# A helical minibinder against acylphosphatase

The target is an acylphosphatase from Planctomycetota, a member of a family of small enzymes that hydrolyze acyl phosphates. The site comprises a glycine-rich loop, the helix that follows it, and nearby parts of another helix and a strand.

Target sequence: MGETSATPIRRRVLFQGRVQGVGFRYTTASIARRHPVVGFVRNLPDGSVELVAEAAPSVLDQFLADIASEFAGNIRQQEVREAVRDEDFANFEIRR

Starting binder, 64 residues: SLIDRLLAFLQSLEDELAQGVSAEETEPLLRAFLRANRVSPDDSRRIIAKWRRIAPLIEADRRQ

Here is the predicted structure of the unmutated complex.
């Protein structure tokens, strides 16, 4: 009998630092293709990057770790929150 | 500052790539920017190398 501990959750992450102009969104989307994750990433007008991602908690942990590994020198701060389900995602996309 | 100007310029190149400019067209523009701002040869090589990793990702995303 298996326990399902893989119920998807949705996280919203704000990345602050030198995160625009460094390929952040496109690298994040490339990483996302290697995980069972859906959602989006976009630049915000204040220079930060917003990520909304939905997956099993362990998948989200690894997805975020891969992003942090690629951009450790660029990210000064990140804020992580559980997000409200105000829309459904079919894939992972870069939003404008 | 120069770093702020470089990041703003690189962001503009990302936007142009997303809109259909080829990656091949963006590299001479970046080289011209680096030369105009007297960025050292070593730093220029490093910046160009990073751009070469990024530009294909943008082109690939555009074609989805």
């Amino acid at each position: 009998m298996g326990e399902t501990s893989a119920t998807p959750i949705r996280r919203r992450v704000l990345f602050q630092g030198r995160v625009q102009g460094v390929g952040f969104r496109y690298t994040t989307a490339s990483i996302a293709r290697r995980h069972p994750v859906v959602g989006f990433v976009r630049n915000l007008p204040d220079g930060s990057v917003e990520l909304v991602a939905e997956a099993a908690p362990s998948v989200l942990d690894q997805f975020l770790a891969d992003i942090a590994s690629e951009f450790a020198g660029n990210i000064r701060q990140q804020e992580v929150r559980e997000a409200v389900r105000d829309e459904d995602f079919a894939n992972f996309e870069i939003r404008r | 500052s120069l770093i702020d100007r470089l990041l703003a310029f690189l962001q503009s190149l990302e936007d142009e790539l997303a809109q259909g400019v080829s990656a091949e067209e963006t590299e001479p523009l970046l080289r011209a920017f680096l030369r105009a701002n007297r960025v050292s040869p070593d730093d220029s090589r490093r910046i160009i190398a990073k751009w070469r990793r990024i530009a294909p990702l943008i082109e690939a995303d555009r074609r989805q």

The binder's first helix lies along the target's Arg18–Gly23 loop, while its third reaches the target's Tyr26, Thr27 and Ile94. All structures and outcomes here are predictions, and none has been measured.

## Glu14→Lys

With Glu14→Lys, the binder is expected to bind far less tightly. Glu14, in the first helix, packs against the target's Gly21, hydrogen-bonds to the backbone of Val22 and Gly23, and forms a salt bridge with Arg25. Lysine yields no reliable complex, probably because it cannot accept backbone hydrogen bonds and brings positive charge near the arginine.

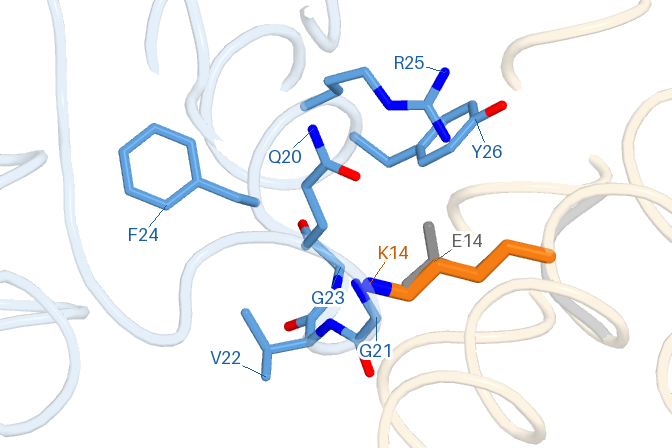
Glu14→Lys laid onto the earlier pose near the target's Gln20–Tyr26, with the old side chain gray, the new one orange and target residues blue. Throughout, dashed lines are the polar contacts of just the one model drawn; the text goes by what most predictions agree on, which may be fewer bonds.

## Ile54→Tyr

With the starting design as the baseline, Ile54→Tyr sharply lowers predicted affinity. Ile54, in the third helix, rests against the target's Val22 and Gly23. The variant cannot be placed with confidence, suggesting that the ring is too bulky so close to the target's backbone.

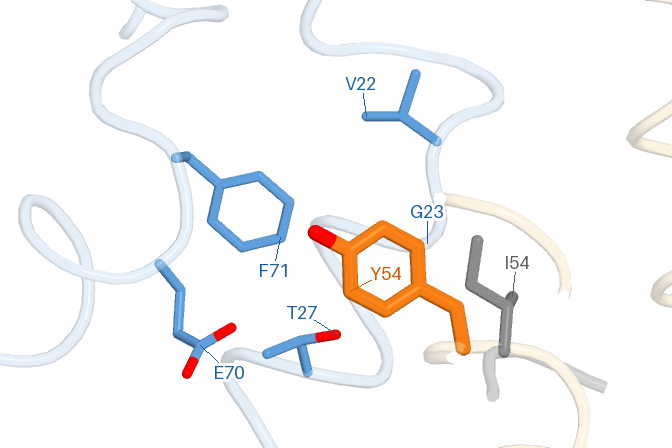
Ile54→Tyr near the target's Val22, Gly23, Thr27 and Phe71.

## Leu7→Glu + Leu10→Gly + Asp61→Tyr

The Leu7→Glu + Leu10→Gly + Asp61→Tyr variant has much stronger predicted binding than the starting design and becomes the best design so far. Tyr61, in the third helix, keeps the aspartate's contacts with the target's Tyr26 and Ile94, adds packing on Ala29, and hydrogen-bonds to the Ile94 backbone. A ring with a hydroxyl plausibly suits this largely nonpolar patch.

In the first helix, Leu7 and Leu10 had packed on the target's Arg18 and Gly21, respectively; their replacements only graze the loop. The binder's Gln11 trades hydrogen bonds to the target's Gly21 and Asn43 for one to Gln20. All three substitutions carry forward, and none can be credited alone.

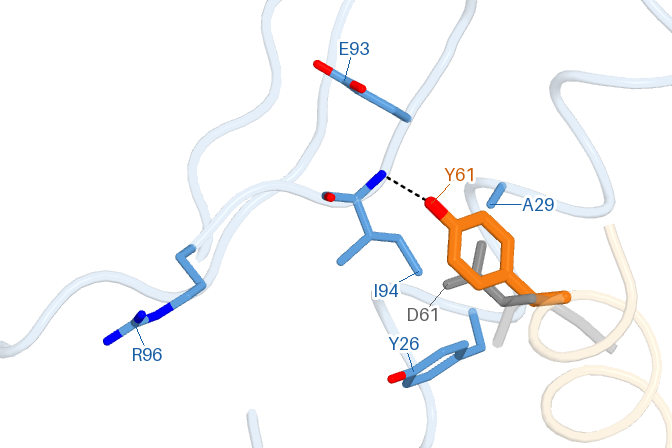
Asp61→Tyr beside the target's Tyr26, Ala29 and Ile94.

## Glu7→Lys + Lys50→Glu + Leu57→Met

The predicted effect of Glu7→Lys + Lys50→Glu + Leu57→Met is much weaker binding, and no dependable pose emerges. The binder's Glu7 and Lys50 make only glancing contacts, whereas Leu57 packs on the target's Thr27 and Ser30. Lys7 may be repelled by the target's Arg18, but the three effects cannot be separated.

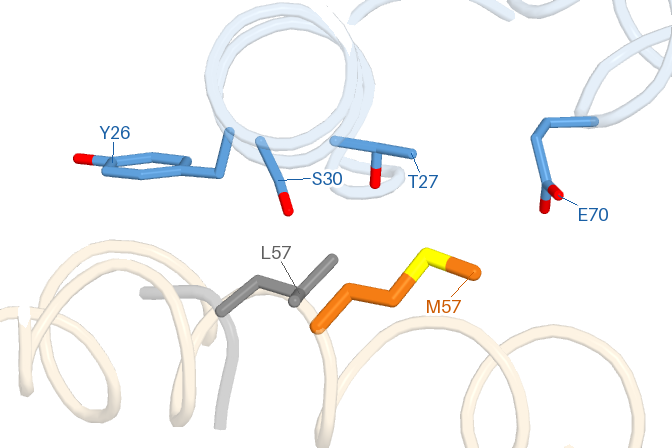
Leu57→Met near the target's Tyr26, Thr27 and Ser30.

## Ile54→Tyr in the new background

In this binder, Ile54→Tyr greatly reduces predicted binding. Isoleucine packs on the target's Gly23, and tyrosine additionally reaches Val22 and Phe71. However, the pose shifts, and the binder's Gln11 loses its contacts with the target's Gln20 and Gly21. The ring seems to make room for itself at the expense of the fit elsewhere.

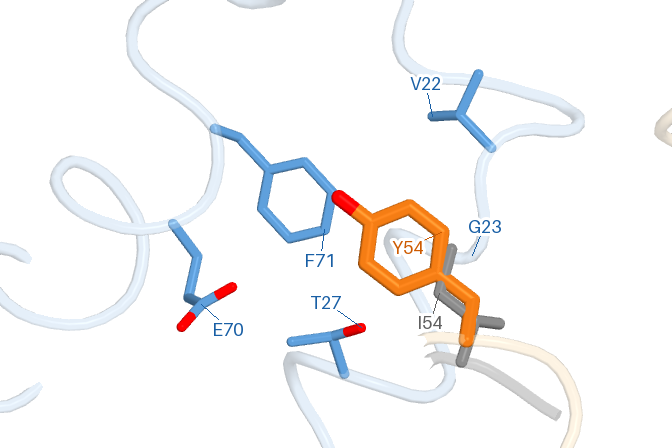
Ile54→Tyr with the target's Val22, Gly23 and Phe71.

## Glu24→Arg + Pro56→Ala + Tyr61→Phe

Computed binding for Glu24→Arg + Pro56→Ala + Tyr61→Phe is far weaker. Binder positions 24 and 56 make no lasting target contact before or after. Phe61 retains the ring's packing and also touches the target's Arg33, but lacks the hydroxyl that bonds to the Ile94 backbone. That loss is a plausible cause, although the other substitutions could affect the binder's fold.

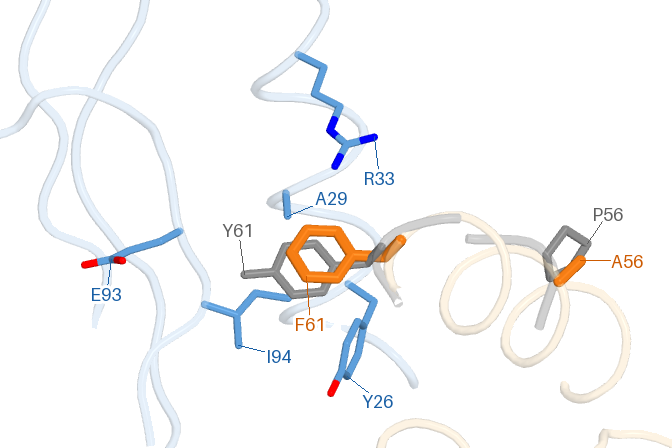
Tyr61→Phe and Pro56→Ala, shown with the target's Tyr26, Ala29, Arg33 and Ile94.

## Phe9→Leu

With Phe9→Leu, the binder is expected to bind more tightly, and this variant becomes the best design so far. Neither side chain at this first-helix position steadily touches the target, so the contacts do not explain the gain.

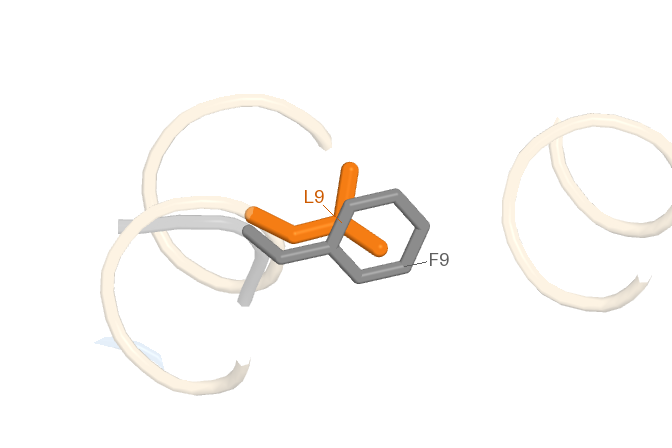
Phe9→Leu, with no target residue close enough to draw.

## Pro28→Leu

Against the best design so far, Pro28→Leu keeps predicted affinity near baseline and is not retained. Position 28, in the second helix, makes no steady target contact with either residue. The binder's Leu57 gains packing on the target's Tyr26, without evident benefit.

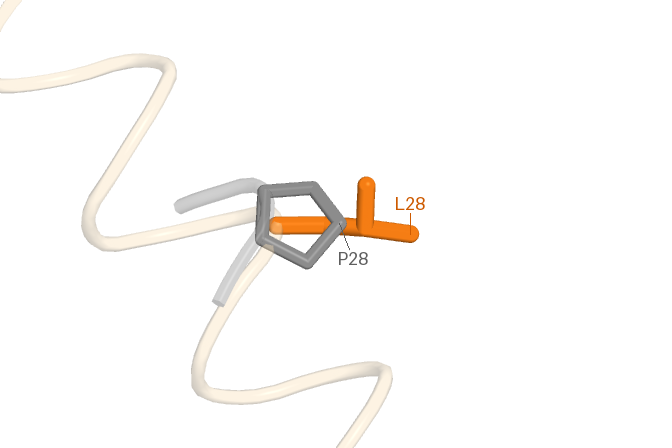
Pro28→Leu, with no target residue within drawing range.

## Glu7→Gln + Gly10→Ser + Glu14→His

Predicted binding of the Glu7→Gln + Gly10→Ser + Glu14→His variant is far weaker than that of the best design so far, and its placement is uncertain. The binder's Glu7 and Gly10 only brush the loop, but histidine removes the carboxylate that engages the target's backbone and Arg25. Given the result with Lys14, this is the likeliest cause, though it is not isolated here.

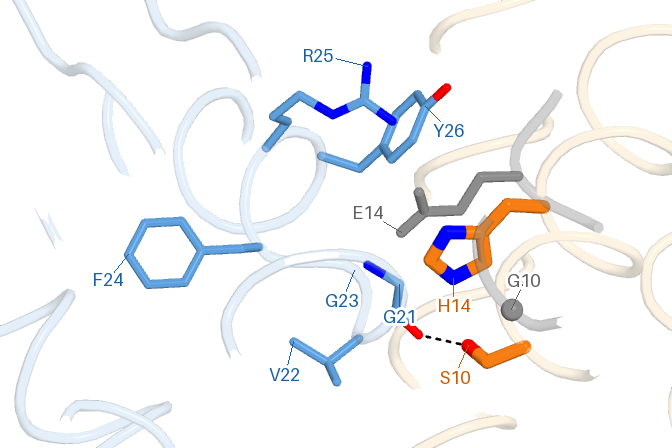
Glu14→His and Gly10→Ser beside the target's Gly21–Tyr26.

## Glu16→Leu

The predicted effect of Glu16→Leu is stronger binding, making this the best design so far. Position 16 has no steady target contact in either form, and the salt bridge between the binder's Arg53 and the target's Glu70 disappears. Leucine might stabilize the first helix, but the contacts offer no explanation.

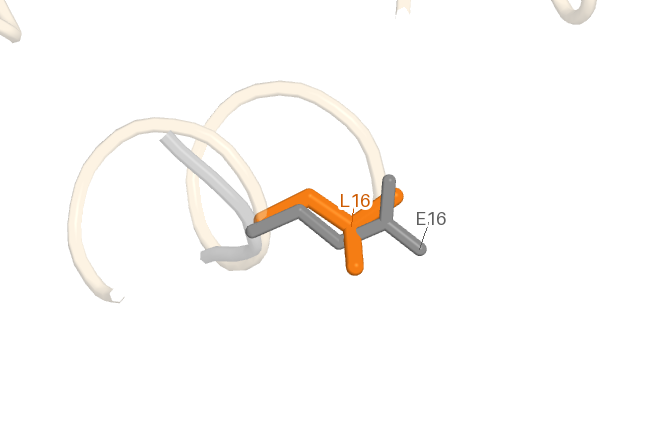
Glu16→Leu, with no target residue near enough to show.

## Tyr61→Glu

In this binder, Tyr61→Glu is predicted to reduce binding greatly. Glutamate still touches the target's Tyr26 and Ile94 and gains a salt bridge with Arg33, but loses the Ala29 packing and the Ile94 backbone hydrogen bond. The charge pair apparently cannot replace the ring and hydroxyl.

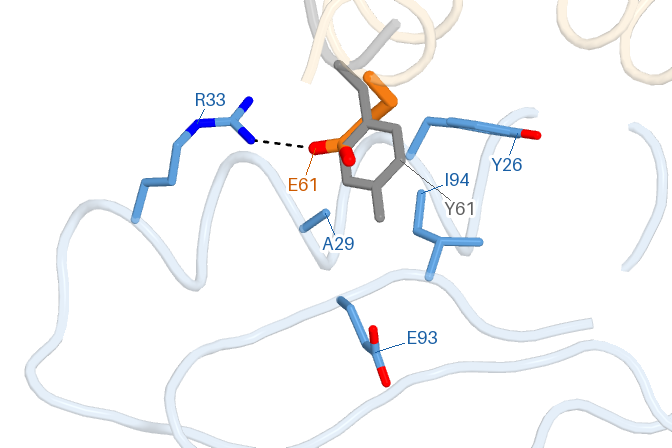
Tyr61→Glu among the target's Tyr26, Ala29, Arg33 and Ile94.

## Gln11→Val

Computed binding for Gln11→Val is essentially unaltered, and Gln11 stays. Valine keeps the packing on the target's Gln20 but gives up the hydrogen bond to it and the contact with Gly21, while the binder's Ile54 gains contact with the target's Val22. The hydrogen bond appears dispensable.

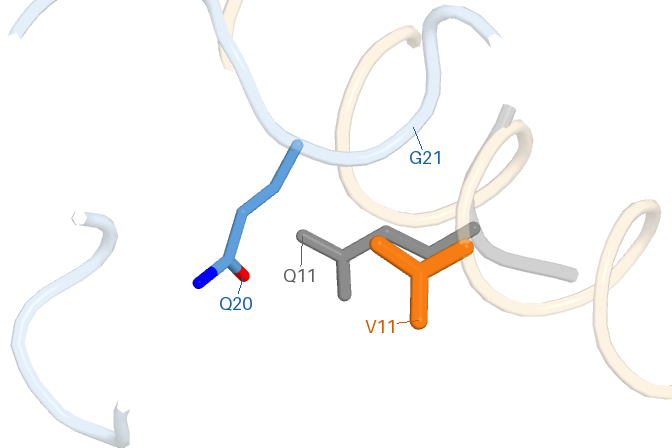
Gln11→Val beside the target's Gln20 and Gly21.

## Ile3→Leu + Glu14→Ala + Ile58→Ala

With Ile3→Leu + Glu14→Ala + Ile58→Ala, the binder is expected to bind far less tightly, and no reliable complex forms. Leucine is a conservative replacement for Ile3, which packs on the target's Arg18. The alanines remove both the loop-binding carboxylate and most of the side chain that meets the target's Tyr26; either loss could be responsible.

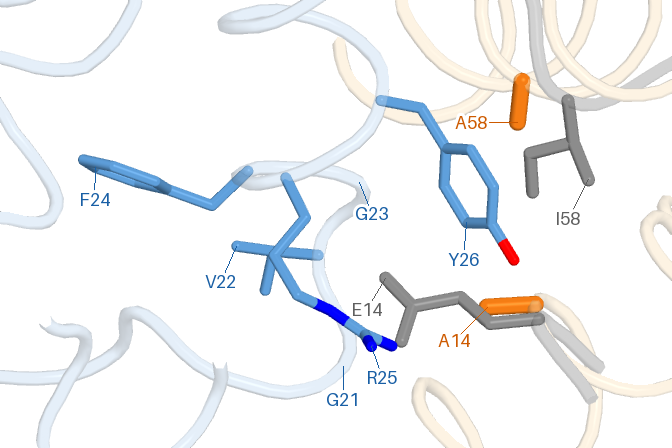
Glu14→Ala and Ile58→Ala near the target's Gly21–Tyr26.

## Ile58→Lys

Relative to the best design so far, Ile58→Lys sharply lowers predicted affinity and leaves the pose unresolved. Ile58, in the third helix, packs on the target's Tyr26. This single substitution suggests that the aromatic ring needs a substantial nonpolar partner, a role that flexible, charged lysine fills poorly.

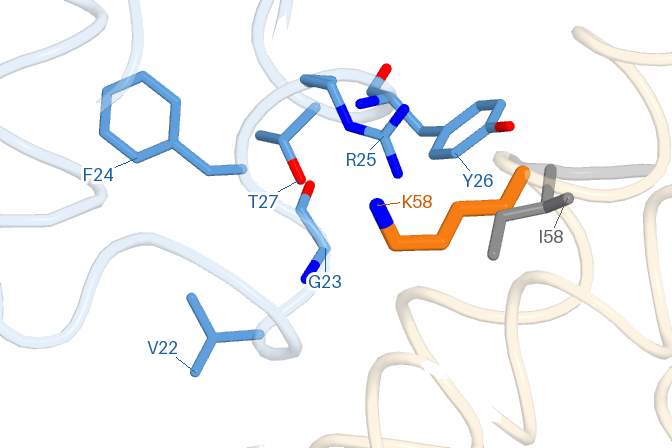
Ile58→Lys laid onto the earlier pose near the target's Val22–Thr27.

## Gln11→Tyr

The Gln11→Tyr variant has predicted binding on par with the best design so far and is not carried forward. Tyrosine preserves both the hydrogen bond and the packing with the target's Gln20, but loses Gly21. The binder's Arg53 again pairs with the target's Glu70. Position 11 seems to accommodate quite different shapes.

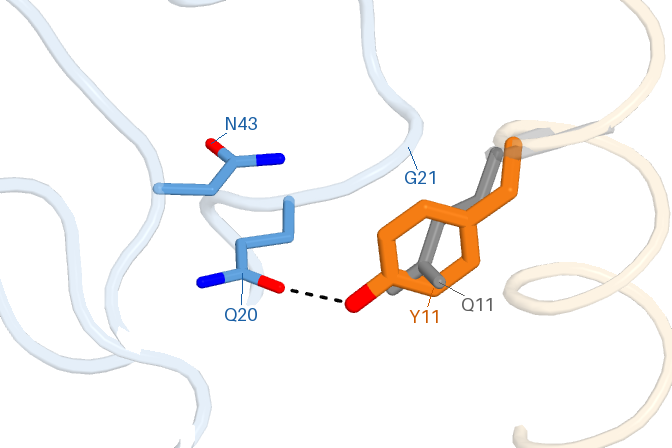
Gln11→Tyr near the target's Gln20, Gly21 and Asn43.

## Ile3→Val

Ile3→Val is expected to make binding neither stronger nor weaker, and Ile3 stays. Both side chains pack on the target's Arg18 from the start of the first helix, so isoleucine's extra carbon appears to add little.

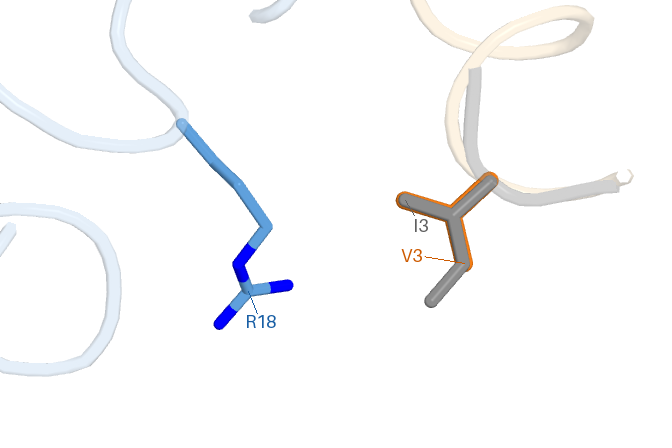
Ile3→Val beside the target's Arg18.

## Glu7→Ile + Lys50→Asn + Ile58→Asp

In this binder, Glu7→Ile + Lys50→Asn + Ile58→Asp greatly reduces predicted binding, with no trustworthy pose. In the best design so far, Glu7 forms a salt bridge with the target's Arg18, while Lys50 only grazes the target's Val22. Isoleucine cannot make that bridge, and aspartate puts a charge where Ile58 meets the target's Tyr26. Both may contribute.

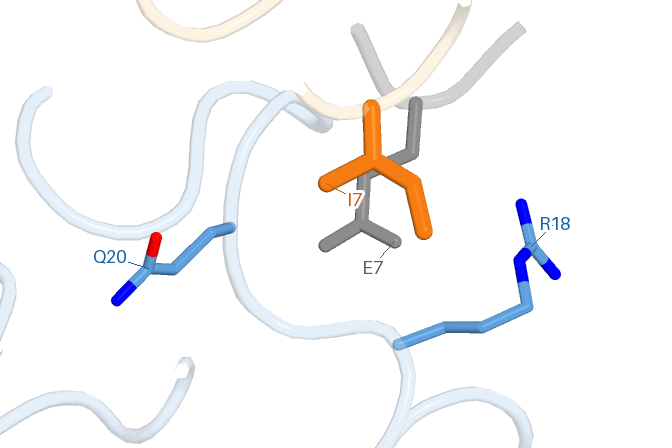
Glu7→Ile near the target's Arg18 and Gln20.

## Glu7→Tyr + Leu57→Thr + Ile58→Thr

Computed binding for Glu7→Tyr + Leu57→Thr + Ile58→Thr is far weaker, and the complex is again uncertain. Tyrosine removes the charge that pairs with the target's Arg18. The smaller, more polar threonines replace side chains that pack on the target's Thr27 and Tyr26, probably weakening the third helix's hold, though the individual effects are unknown.

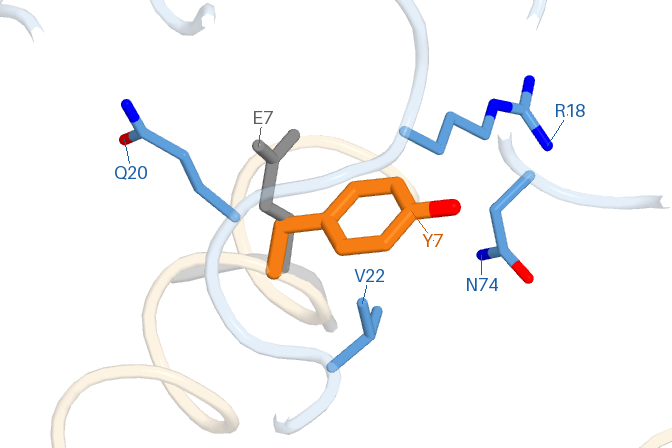
Glu7→Tyr near the target's Arg18, Gln20, Val22 and Asn74.

## What the target wants from a binder

The best design overall carries Leu7→Glu + Phe9→Leu + Leu10→Gly + Glu16→Leu + Asp61→Tyr. Its interface is modelled with confidence, and its predicted binding is far stronger than that of the starting design.

Final sequence: SLIDRLEALGQSLEDLLAQGVSAEETEPLLRAFLRANRVSPDDSRRIIAKWRRIAPLIEAYRRQ

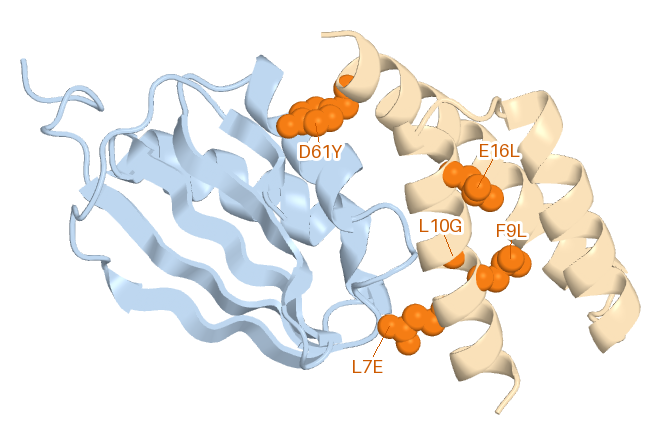
The final complex, with the target pale blue, the binder pale orange and side chains that differ from the start as orange spheres.

On the first helix, the predictions favor glutamate at position 14, where it meets the target's loop backbone and Arg25. The binder's Asp4 and Glu7 both pair with the target's Arg18, although neither is tested alone. Position 3 accepts isoleucine or valine, and position 11 accepts glutamine, valine or tyrosine. Leucine is favored at positions 9 and 16, for reasons the interface does not reveal.

On the third helix, the predictions favor compact Ile54 against the target's Gly23 and nonpolar Ile58 against its Tyr26. Leu57, on the target's Thr27, is changed only in combinations, so its role is less certain. Tyrosine is preferred at position 61, where it both packs and hydrogen-bonds to the target's Ile94 backbone.

The predictions argue against losing the carboxylate at 14, placing a bulky ring at 54, making 58 charged (or, less certainly, small), and trading Tyr61 for an acid, even one that gains a salt bridge.